# Designing a minibinder for an archaeal PepSY domain-containing protein

The target is a PepSY domain-containing protein from Archaea.

Target sequence: MHTKIREDYEKLIKSGEFNKEGYLCGFFLMSEVDKLENTDWQIDFYDEKKDTITSYVVGEKIEVSENSKIFKEEGKTIEELKLEKLKVDIKDALRKCEIILKQHEEKETQVIIILQNDKGIKWNISYVTQKFNLINIKIDAETGELVNQNIISMLSWGKIDDGKD

Starting binder: MRSLREALEALARNPGDPEAKRELREYARRGYYVLVKSEDPEAGHAVARRLEEFAAEAGIPLRFEVER

Predicted structure:
């Protein structure tokens, strides 16, 4: 997968679908845990002038979409991701996550993998469990050190009273 | 009627579950909506989008919002 990230990046930047605007800001992947090897990466580019993110899903065909930066925390900039700083392969990051997961009683069903520059290059890996808990693990992608881990109940609910009781 | 969480879990295990669908439609009719909490906004939106797609495929008009 580390080699695939670089291969997919190269495939994208040489393609006619790549609009050549903005800078690389992230990689994103979401899949069932047993389908991870067959899931395409999404590669994100941030255009400062438009304040938009263009996302490319790199599969047999390259699919393109453009969104405003609705996922950014207020007051934070979207930082450039420099692939030359990536020293820790995703397989090694996932192996570390596997050890951490064994300490929980819950069965993971989905995984979300994000590579981004958030005060340095990070693997941000989240597992969704059968009980809709989210186990989040952040690993420094230069050093391999565990940055943090967290488990939360990811679902709660509200109610809108529209008078139709 | 099962809780909203239990009904969602049941539908996730069996997308054709007619009782889970009926229960979730009733929650939606009563004005309930689901909040997806995550410390990572991108992960939160990915989960919410998948849940919205899942509900739409099942014909359930339940809304999903991301909480930061």
């Amino acid at each position: 997968m580390h080699t695939k990230i670089r291969e997919d990046y190269e495939k994208l930047i040489k393609s006619g679908e790549f609009n050549k605007e903005g800078y690389l800001c992230g990689f994103f992947l979401m899949s069932e845990v047993d389908k991870l090897e067959n899931t395409d990466w999404q590669i994100d580019f941030y255009d400062e002038k438009k304040d938009t993110i263009t996302s490319y899903v790199v599969g047999e065909k390259i699919e393109v979409s453009e969104n405003s930066k609705i996922f950014k925390e207020e007051g934070k900039t979207i930082e450039e991701l420099k692939l030359e700083k990536l020293k820790v392969d995703i397989k090694d990051a996932l192996r570390k996550c596997e050890i951490i997961l064994k300490q929980h009683e819950e069965k993971e069903t989905q995984v979300i993998i994000i590579l981004q520059n958030d005060k340095g290059i990070k693997w941000n890996i989240s597992y969704v469990t059968q009980k809709f808990n989210l186990i989040n693990i952040k690993i420094d992608a230069e050093t391999g050190e565990l940055v943090n881990q967290n488990i939360i109940s990811m679902l709660s609910w509200g109610k809108i009273d529209d008078g139709k009781d | 009627m099962r809780s909203l969480r239990e009904a969602l879990e049941a539908l996730a295990r069996n997308p054709g579950d007619p009782e889970a669908k009926r229960e979730l439609r009733e929650y939606a009719r009563r004005g309930y909506y689901v909040l997806v909490k995550s410390e990572d906004p991108e992960a939160g939106h990915a989960v919410a989008r998948r849940l919205e797609e899942f509900a739409a495929e099942a014909g359930i008009p339940l809304r999903f919002e991301v909480e930061r």

Every complex here is a computer model, so structures and binding outcomes alike are predictions rather than measurements.

## Design 1: position 67

Q: What happens when the binder changes from E to K at position 67?

A: The design ranks lower, so E67 stays. This glutamate, on the binder's second strand, only grazes target S156. With the charge reversed, the model cannot place the binder reliably, which so light a contact does little to explain.

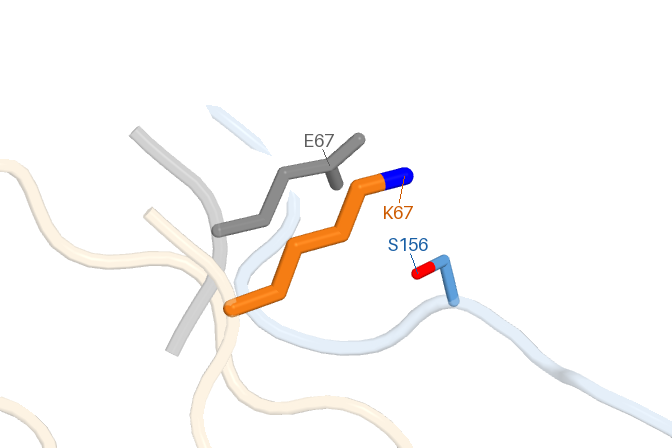
E to K at binder position 67 near target S156, with the old side chain in gray, the new one in orange and target residues in blue. The close-ups each come from a single predicted structure, whose polar contacts are dashed; the text follows the consensus of the predictions, so the two can differ.

## Design 2: position 30

Q: How does R to K at position 30, in the binder's second helix, fare?

A: It outperforms the starting design in silico and becomes the best design so far. Both positively charged side chains just brush target K159 and I160. Elsewhere, binder A12 gains contact with target F132, but nothing at the mutated site explains the improvement.

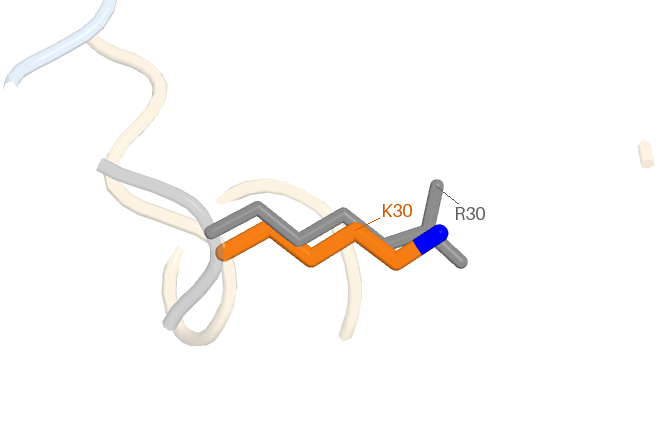
R to K at binder position 30, with no target residue close enough to draw.

## Design 3: position 67

Q: With K30 in place, what does E to K at position 67 do?

A: The calculation strongly disfavors it, and E67 is kept. The glutamate again sits at the fringe of target S156, and the lysine variant again has no dependable placement.

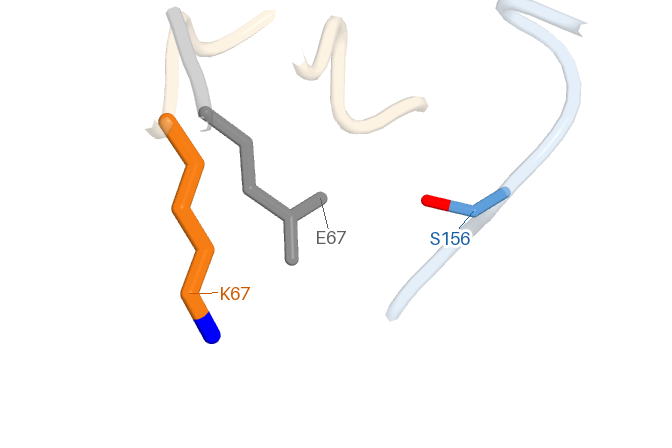
E to K at binder position 67, beside target S156.

## Design 4: position 50

Q: What about R to T at position 50, in the binder's third helix?

A: The modelled interaction gets weaker, so R50 remains. Arginine lies against target M30 and hydrogen-bonds to target Q110. Threonine keeps the first contact but loses the bond, probably because it is too short to reach.

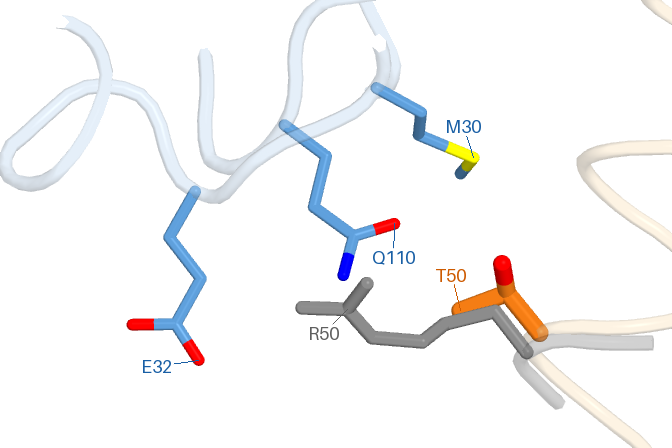
R to T at binder position 50, with target M30, E32 and Q110.

## Design 5: position 32

Q: What follows from Y to S at position 32, on the binder's first strand?

A: This design underperforms in silico and is set aside. The tyrosine rests against target W157 and K159, whereas the serine variant yields no trustworthy complex. Serine presumably cannot replace the broad surface of an aromatic ring.

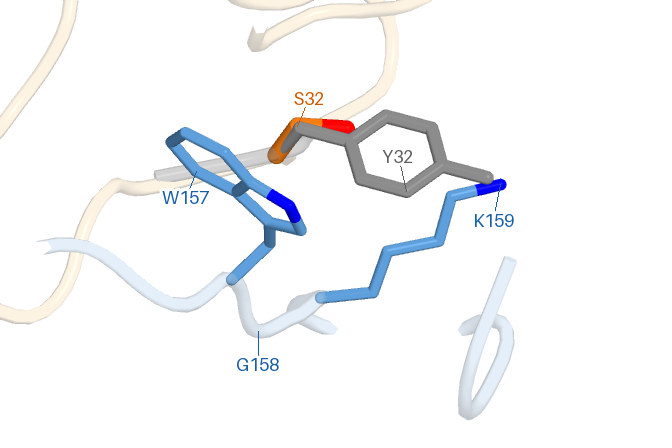
Y to S at binder position 32, with target W157, G158 and K159.

## Design 6: position 42

Q: How does the binder's third helix respond to E to Q at position 42?

A: The mutation is predicted to boost binding, and it joins K30 in the best design so far. Glutamate touches target F28 but puts a negative charge close to target D44. Glutamine, similar in size but neutral, contacts target F28, F71 and I114. Removing the repulsion likely lets it settle among these hydrophobic residues. Meanwhile, target W157 gains binder R5 and V34 as partners and loses Y32.

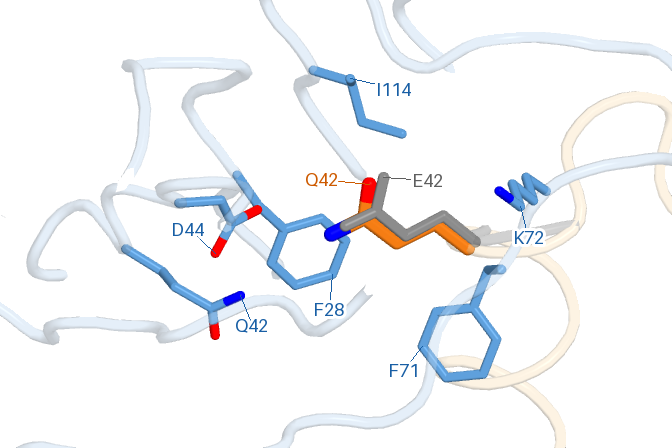
E to Q at binder position 42, with target residues including F28, D44, F71 and I114.

## Design 7: position 37

Q: On the binder's first strand, what is the effect of K to L at position 37?

A: The design ranks far lower, and K37 stays. Leucine preserves both the backbone hydrogen bond and the side-chain contact with target M154, and even adds target S156. Binder L35 also gains contact with S156, while Y32 replaces R5 and V34 against target W157. These contacts do not explain the drop, though lysine's charge or flexibility may matter.

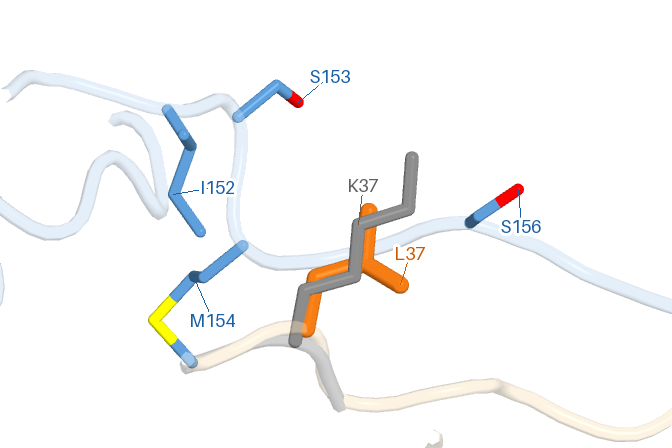
K to L at binder position 37, with target I152, S153, M154 and S156.

## Design 8: position 4

Q: What comes of Y replacing L, that is, L to Y at position 4, in the binder's first helix?

A: The modelled interaction gets much weaker, so L4 is retained. Leucine nestles against target W157, and with tyrosine the binder's position becomes uncertain. A larger, rigid ring may not suit this space.

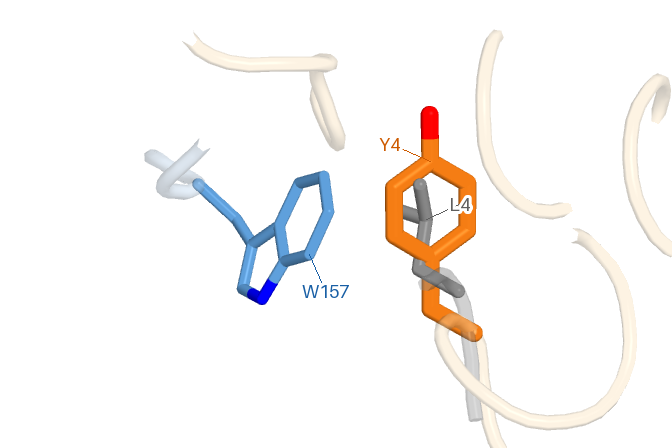
L to Y at binder position 4 near target W157, with the variant overlaid on the earlier design's pose.

## Design 9: position 43

Q: How does A to S at position 43, in the binder's third helix, turn out?

A: The calculation favors it, and S43 is carried forward. Both small side chains sit against target I112, and the added hydroxyl shows no new hydrogen bond. The changes lie elsewhere: binder E39 forms a salt bridge with target K138, binder E9 meets target K131, and binder Y32 returns to target W157 in place of R5 and V34. A subtle repositioning could account for the gain.

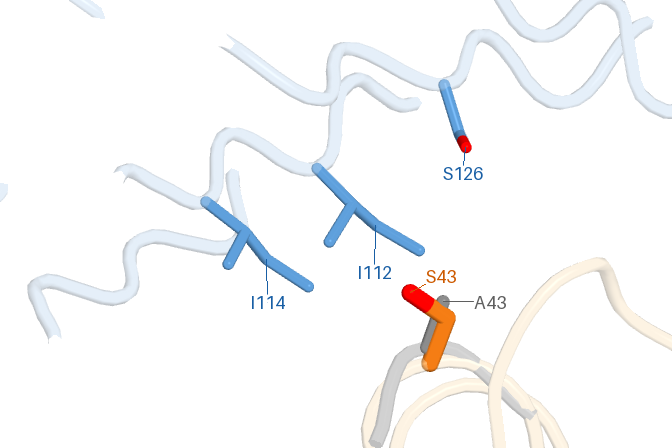
A to S at binder position 43, with target I112, I114 and S126.

## Design 10: position 67

Q: Now that the binder carries Q42 and S43, what does E to K at position 67 do?

A: The ranking is essentially unchanged, and E67 stays. Either side chain only skims target S156. The cost of this mutation seems to depend on the rest of the binder, although lysine helps in none of these settings.

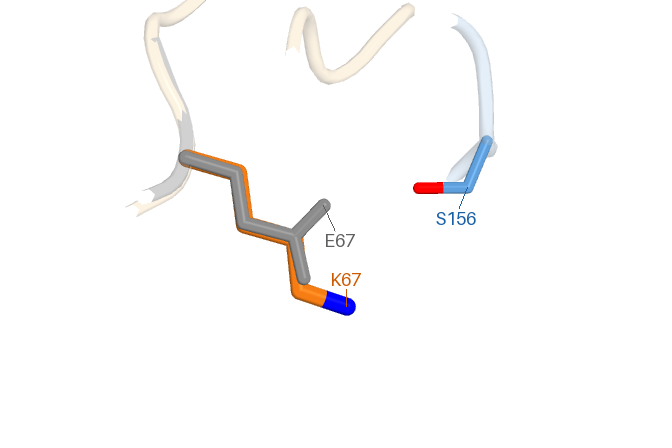
E to K at binder position 67, next to target S156.

## Design 11: position 34

Q: What happens with V to Y at position 34, on the binder's first strand?

A: It underperforms badly in silico and is dropped. Valine makes a hydrophobic contact with target L155, while the tyrosine variant cannot be placed with confidence. The ring plausibly crowds the spot where binder and target strands pair.

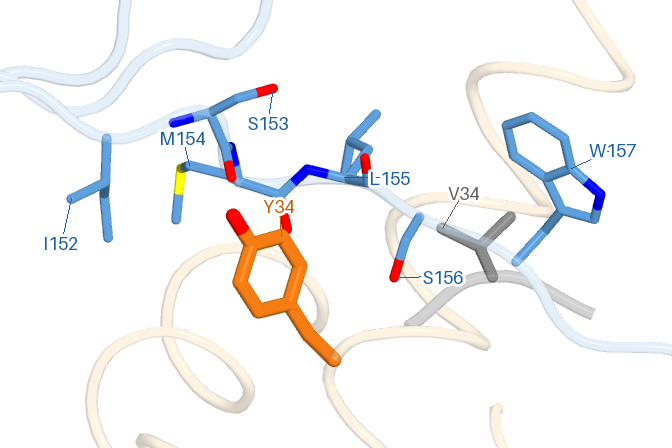
V to Y at binder position 34, overlaid on the earlier design's pose, with target I152 through W157.

## Design 12: position 30

Q: What does the reversal, K to R at position 30, do in the current binder?

A: The two versions rank about level, so K30 is kept. Lysine brushes target K159 and I160, arginine only K159, and binder L51 loses contact with target F132. Lysine's earlier advantage does not reappear, suggesting that the choice matters little in this setting.

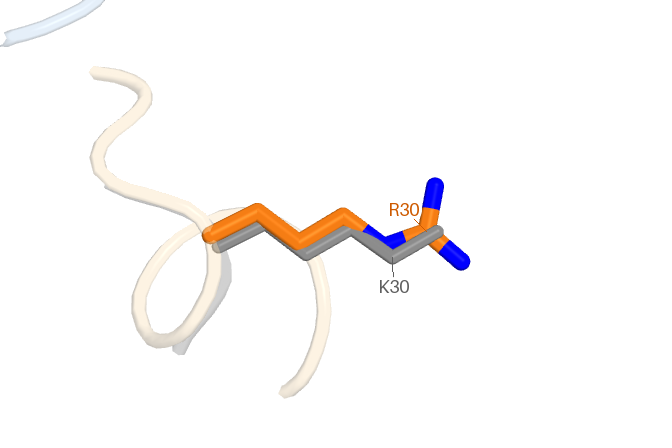
K to R at binder position 30, where no target residue lies near enough to be shown.

## Design 13: position 36

Q: How does V to E at position 36, on the binder's first strand, fare?

A: It is predicted to diminish binding sharply, and V36 remains. Valine has only glancing contact with target M154 and L155, yet the glutamate variant has no reliable binding position. A charge may be costly in these hydrophobic surroundings, or may disturb the binder's own fold.

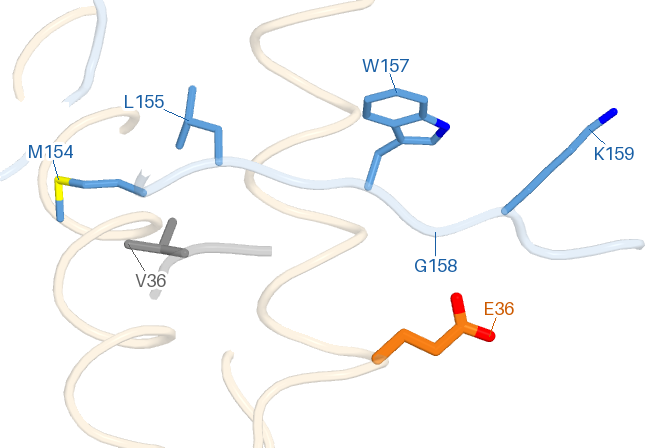
V to E at binder position 36, overlaid on the earlier design's pose, with target residues including M154 and L155.

## Design 14: position 4

Q: What is the outcome of L to F at position 4 of the binder?

A: The design ranks far lower, so L4 stays. Phenylalanine still meets target W157, so no lost contact explains the result. With both aromatic replacements faring poorly, the likely issue is the size or shape of the ring rather than tyrosine's hydroxyl.

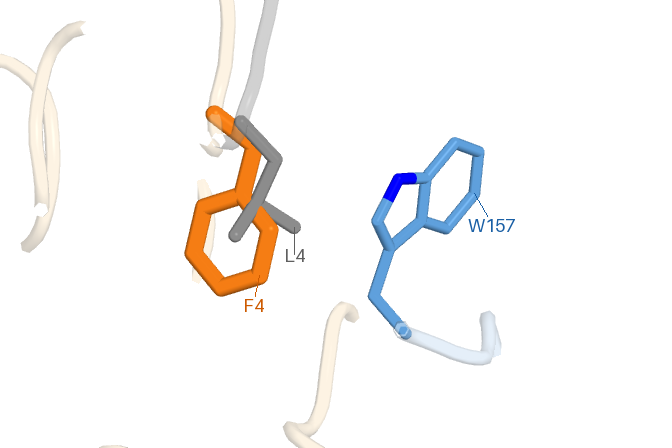
L to F at binder position 4, beside target W157.

## Design 15: position 63

Q: On the binder's second strand, what does R to D at position 63 do?

A: The modelled interaction weakens greatly, and R63 is retained. Arginine makes only marginal contact with target I160, and the aspartate variant leaves the complex unresolved. That contact explains little, but aspartate reverses the charge and generally suits strands poorly, so the binder's fold may suffer.

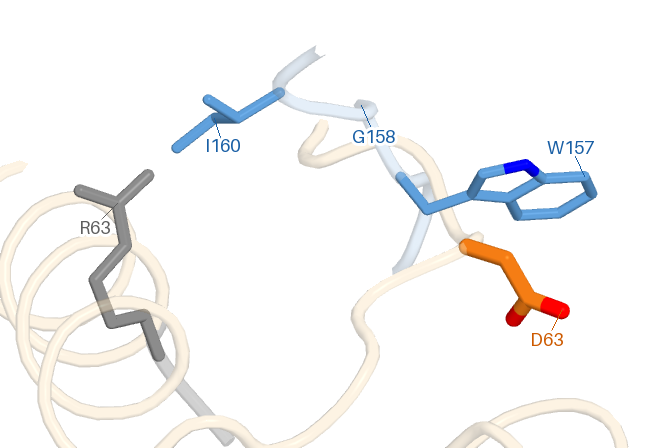
R to D at binder position 63, overlaid on the earlier design's pose, with target W157, G158 and I160.

## Design 16: position 42

Q: What happens with Q to N at position 42 of the binder?

A: The calculation heavily disfavors it, so the glutamine stays. It lies against target F28 and F71, whereas asparagine, one carbon shorter, hardly reaches F71. Binder E39 also loses its salt bridge to target K138, and binder D40 its hydrogen bond to target N124. Together with the glutamate result, this suggests the site needs length as well as neutrality.

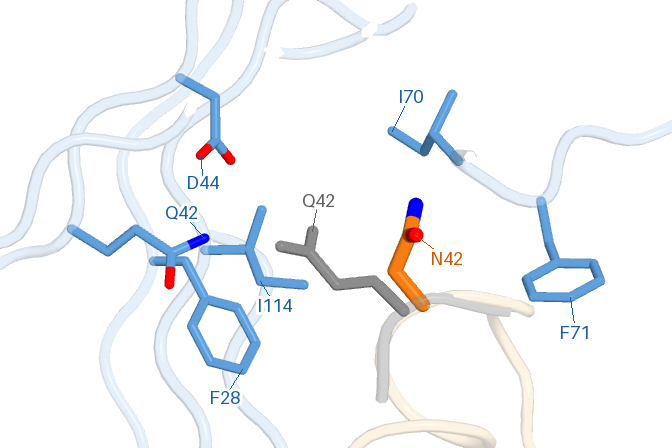
Q to N at binder position 42, with target residues including F28, D44, F71 and I114.

## Design 17: position 32

Q: How does Y to N at position 32 of the binder compare?

A: It ranks lower, and Y32 is kept. Asparagine gives up tyrosine's close contacts with target W157 and K159, merely grazing G158 and K159. Binder R5 and V34 pick up W157, but binder E9 loses target K131 and binder L51 loses target F132. As with serine, a small polar group seems a poor substitute for the ring.

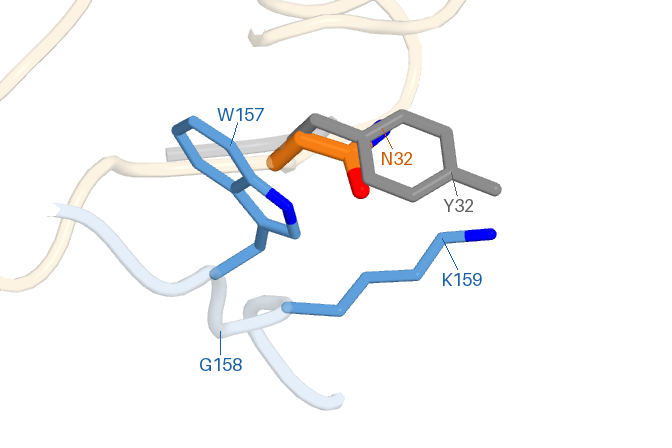
Y to N at binder position 32, with target W157, G158 and K159.

## Design 18: position 47

Q: What does V to P at position 47 do in the binder's third helix?

A: Predicted binding falls steeply, so V47 remains. Valine leans on target M154, and the proline variant gives no convincing complex. Proline lacks the backbone NH that a helix relies on, so it probably distorts this stretch of the interface.

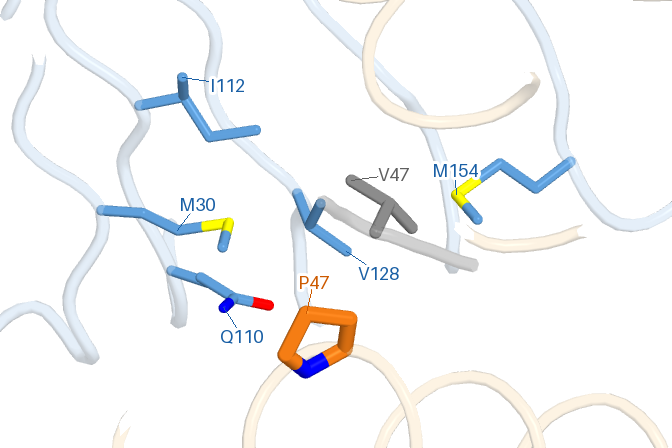
V to P at binder position 47, with target residues including M30, I112 and M154.

## Design 19: position 54

Q: Further along the same helix, how does F to M at position 54 fare?

A: It outperforms the best design so far in silico and is adopted. Neither side chain touches the target consistently, and binder V34 loses its contact with target L155, so the contacts do not explain the gain. Flexible methionine might fit better within the binder itself.

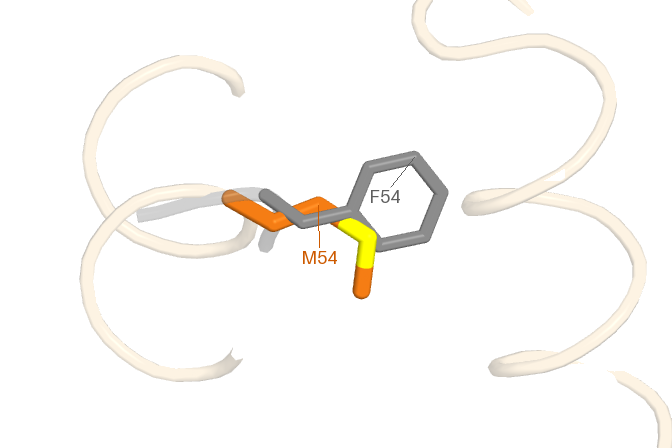
F to M at binder position 54, with no target residue in drawing range.

## The resulting binder

Design 19 is the best overall. It carries R to K at position 30, E to Q at position 42, A to S at position 43 and F to M at position 54. It ranks far above the starting design, and its interface is modelled with confidence.

Final binder: MRSLREALEALARNPGDPEAKRELREYARKGYYVLVKSEDPQSGHAVARRLEEMAAEAGIPLRFEVER

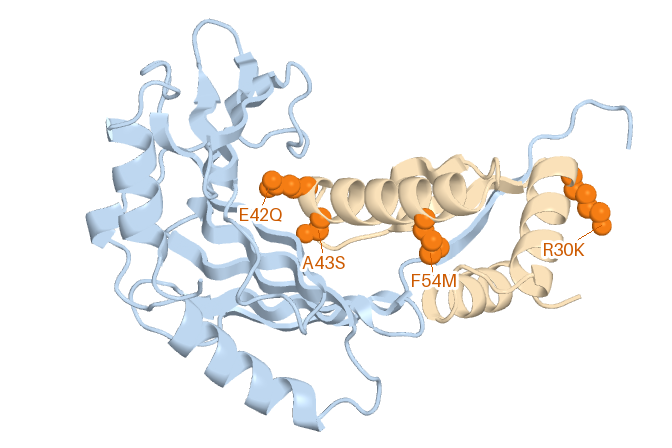
The whole final complex, with the target in pale blue, the binder in pale orange and side chains that differ from the start as orange spheres.

## What this target wants from a binder

The predictions favor a binder that pairs a strand with the target's M154 to I160 segment, through backbone hydrogen bonds from binder G31, Y33, L35 and K37. Along this strand they prefer an aromatic ring at position 32, compact valines at 34 and 36, and lysine over leucine at 37. From the first helix, binder L4 meets target W157, while binder R5 hydrogen-bonds to target K131, S153 and L155.

The binder's third helix covers target F28, F71, I112, I114 and M154. Here the models favor neutral glutamine at position 42, a small serine at 43, valine at 47 and a long arginine at 50 that reaches target Q110. Just before the helix, binder E39 and D40 make polar links to target K138, N150 and N124. Methionine is preferred to phenylalanine at binder position 54, apparently for indirect reasons.

The calculations discourage a negative charge beside target D44, aromatic rings at binder positions 4 and 34, shorter side chains at 32, 42 and 50, and proline at 47. They also argue against acidic residues at 36 and 63, and show no benefit from lysine at 67, where the final glutamate hydrogen-bonds to target S156.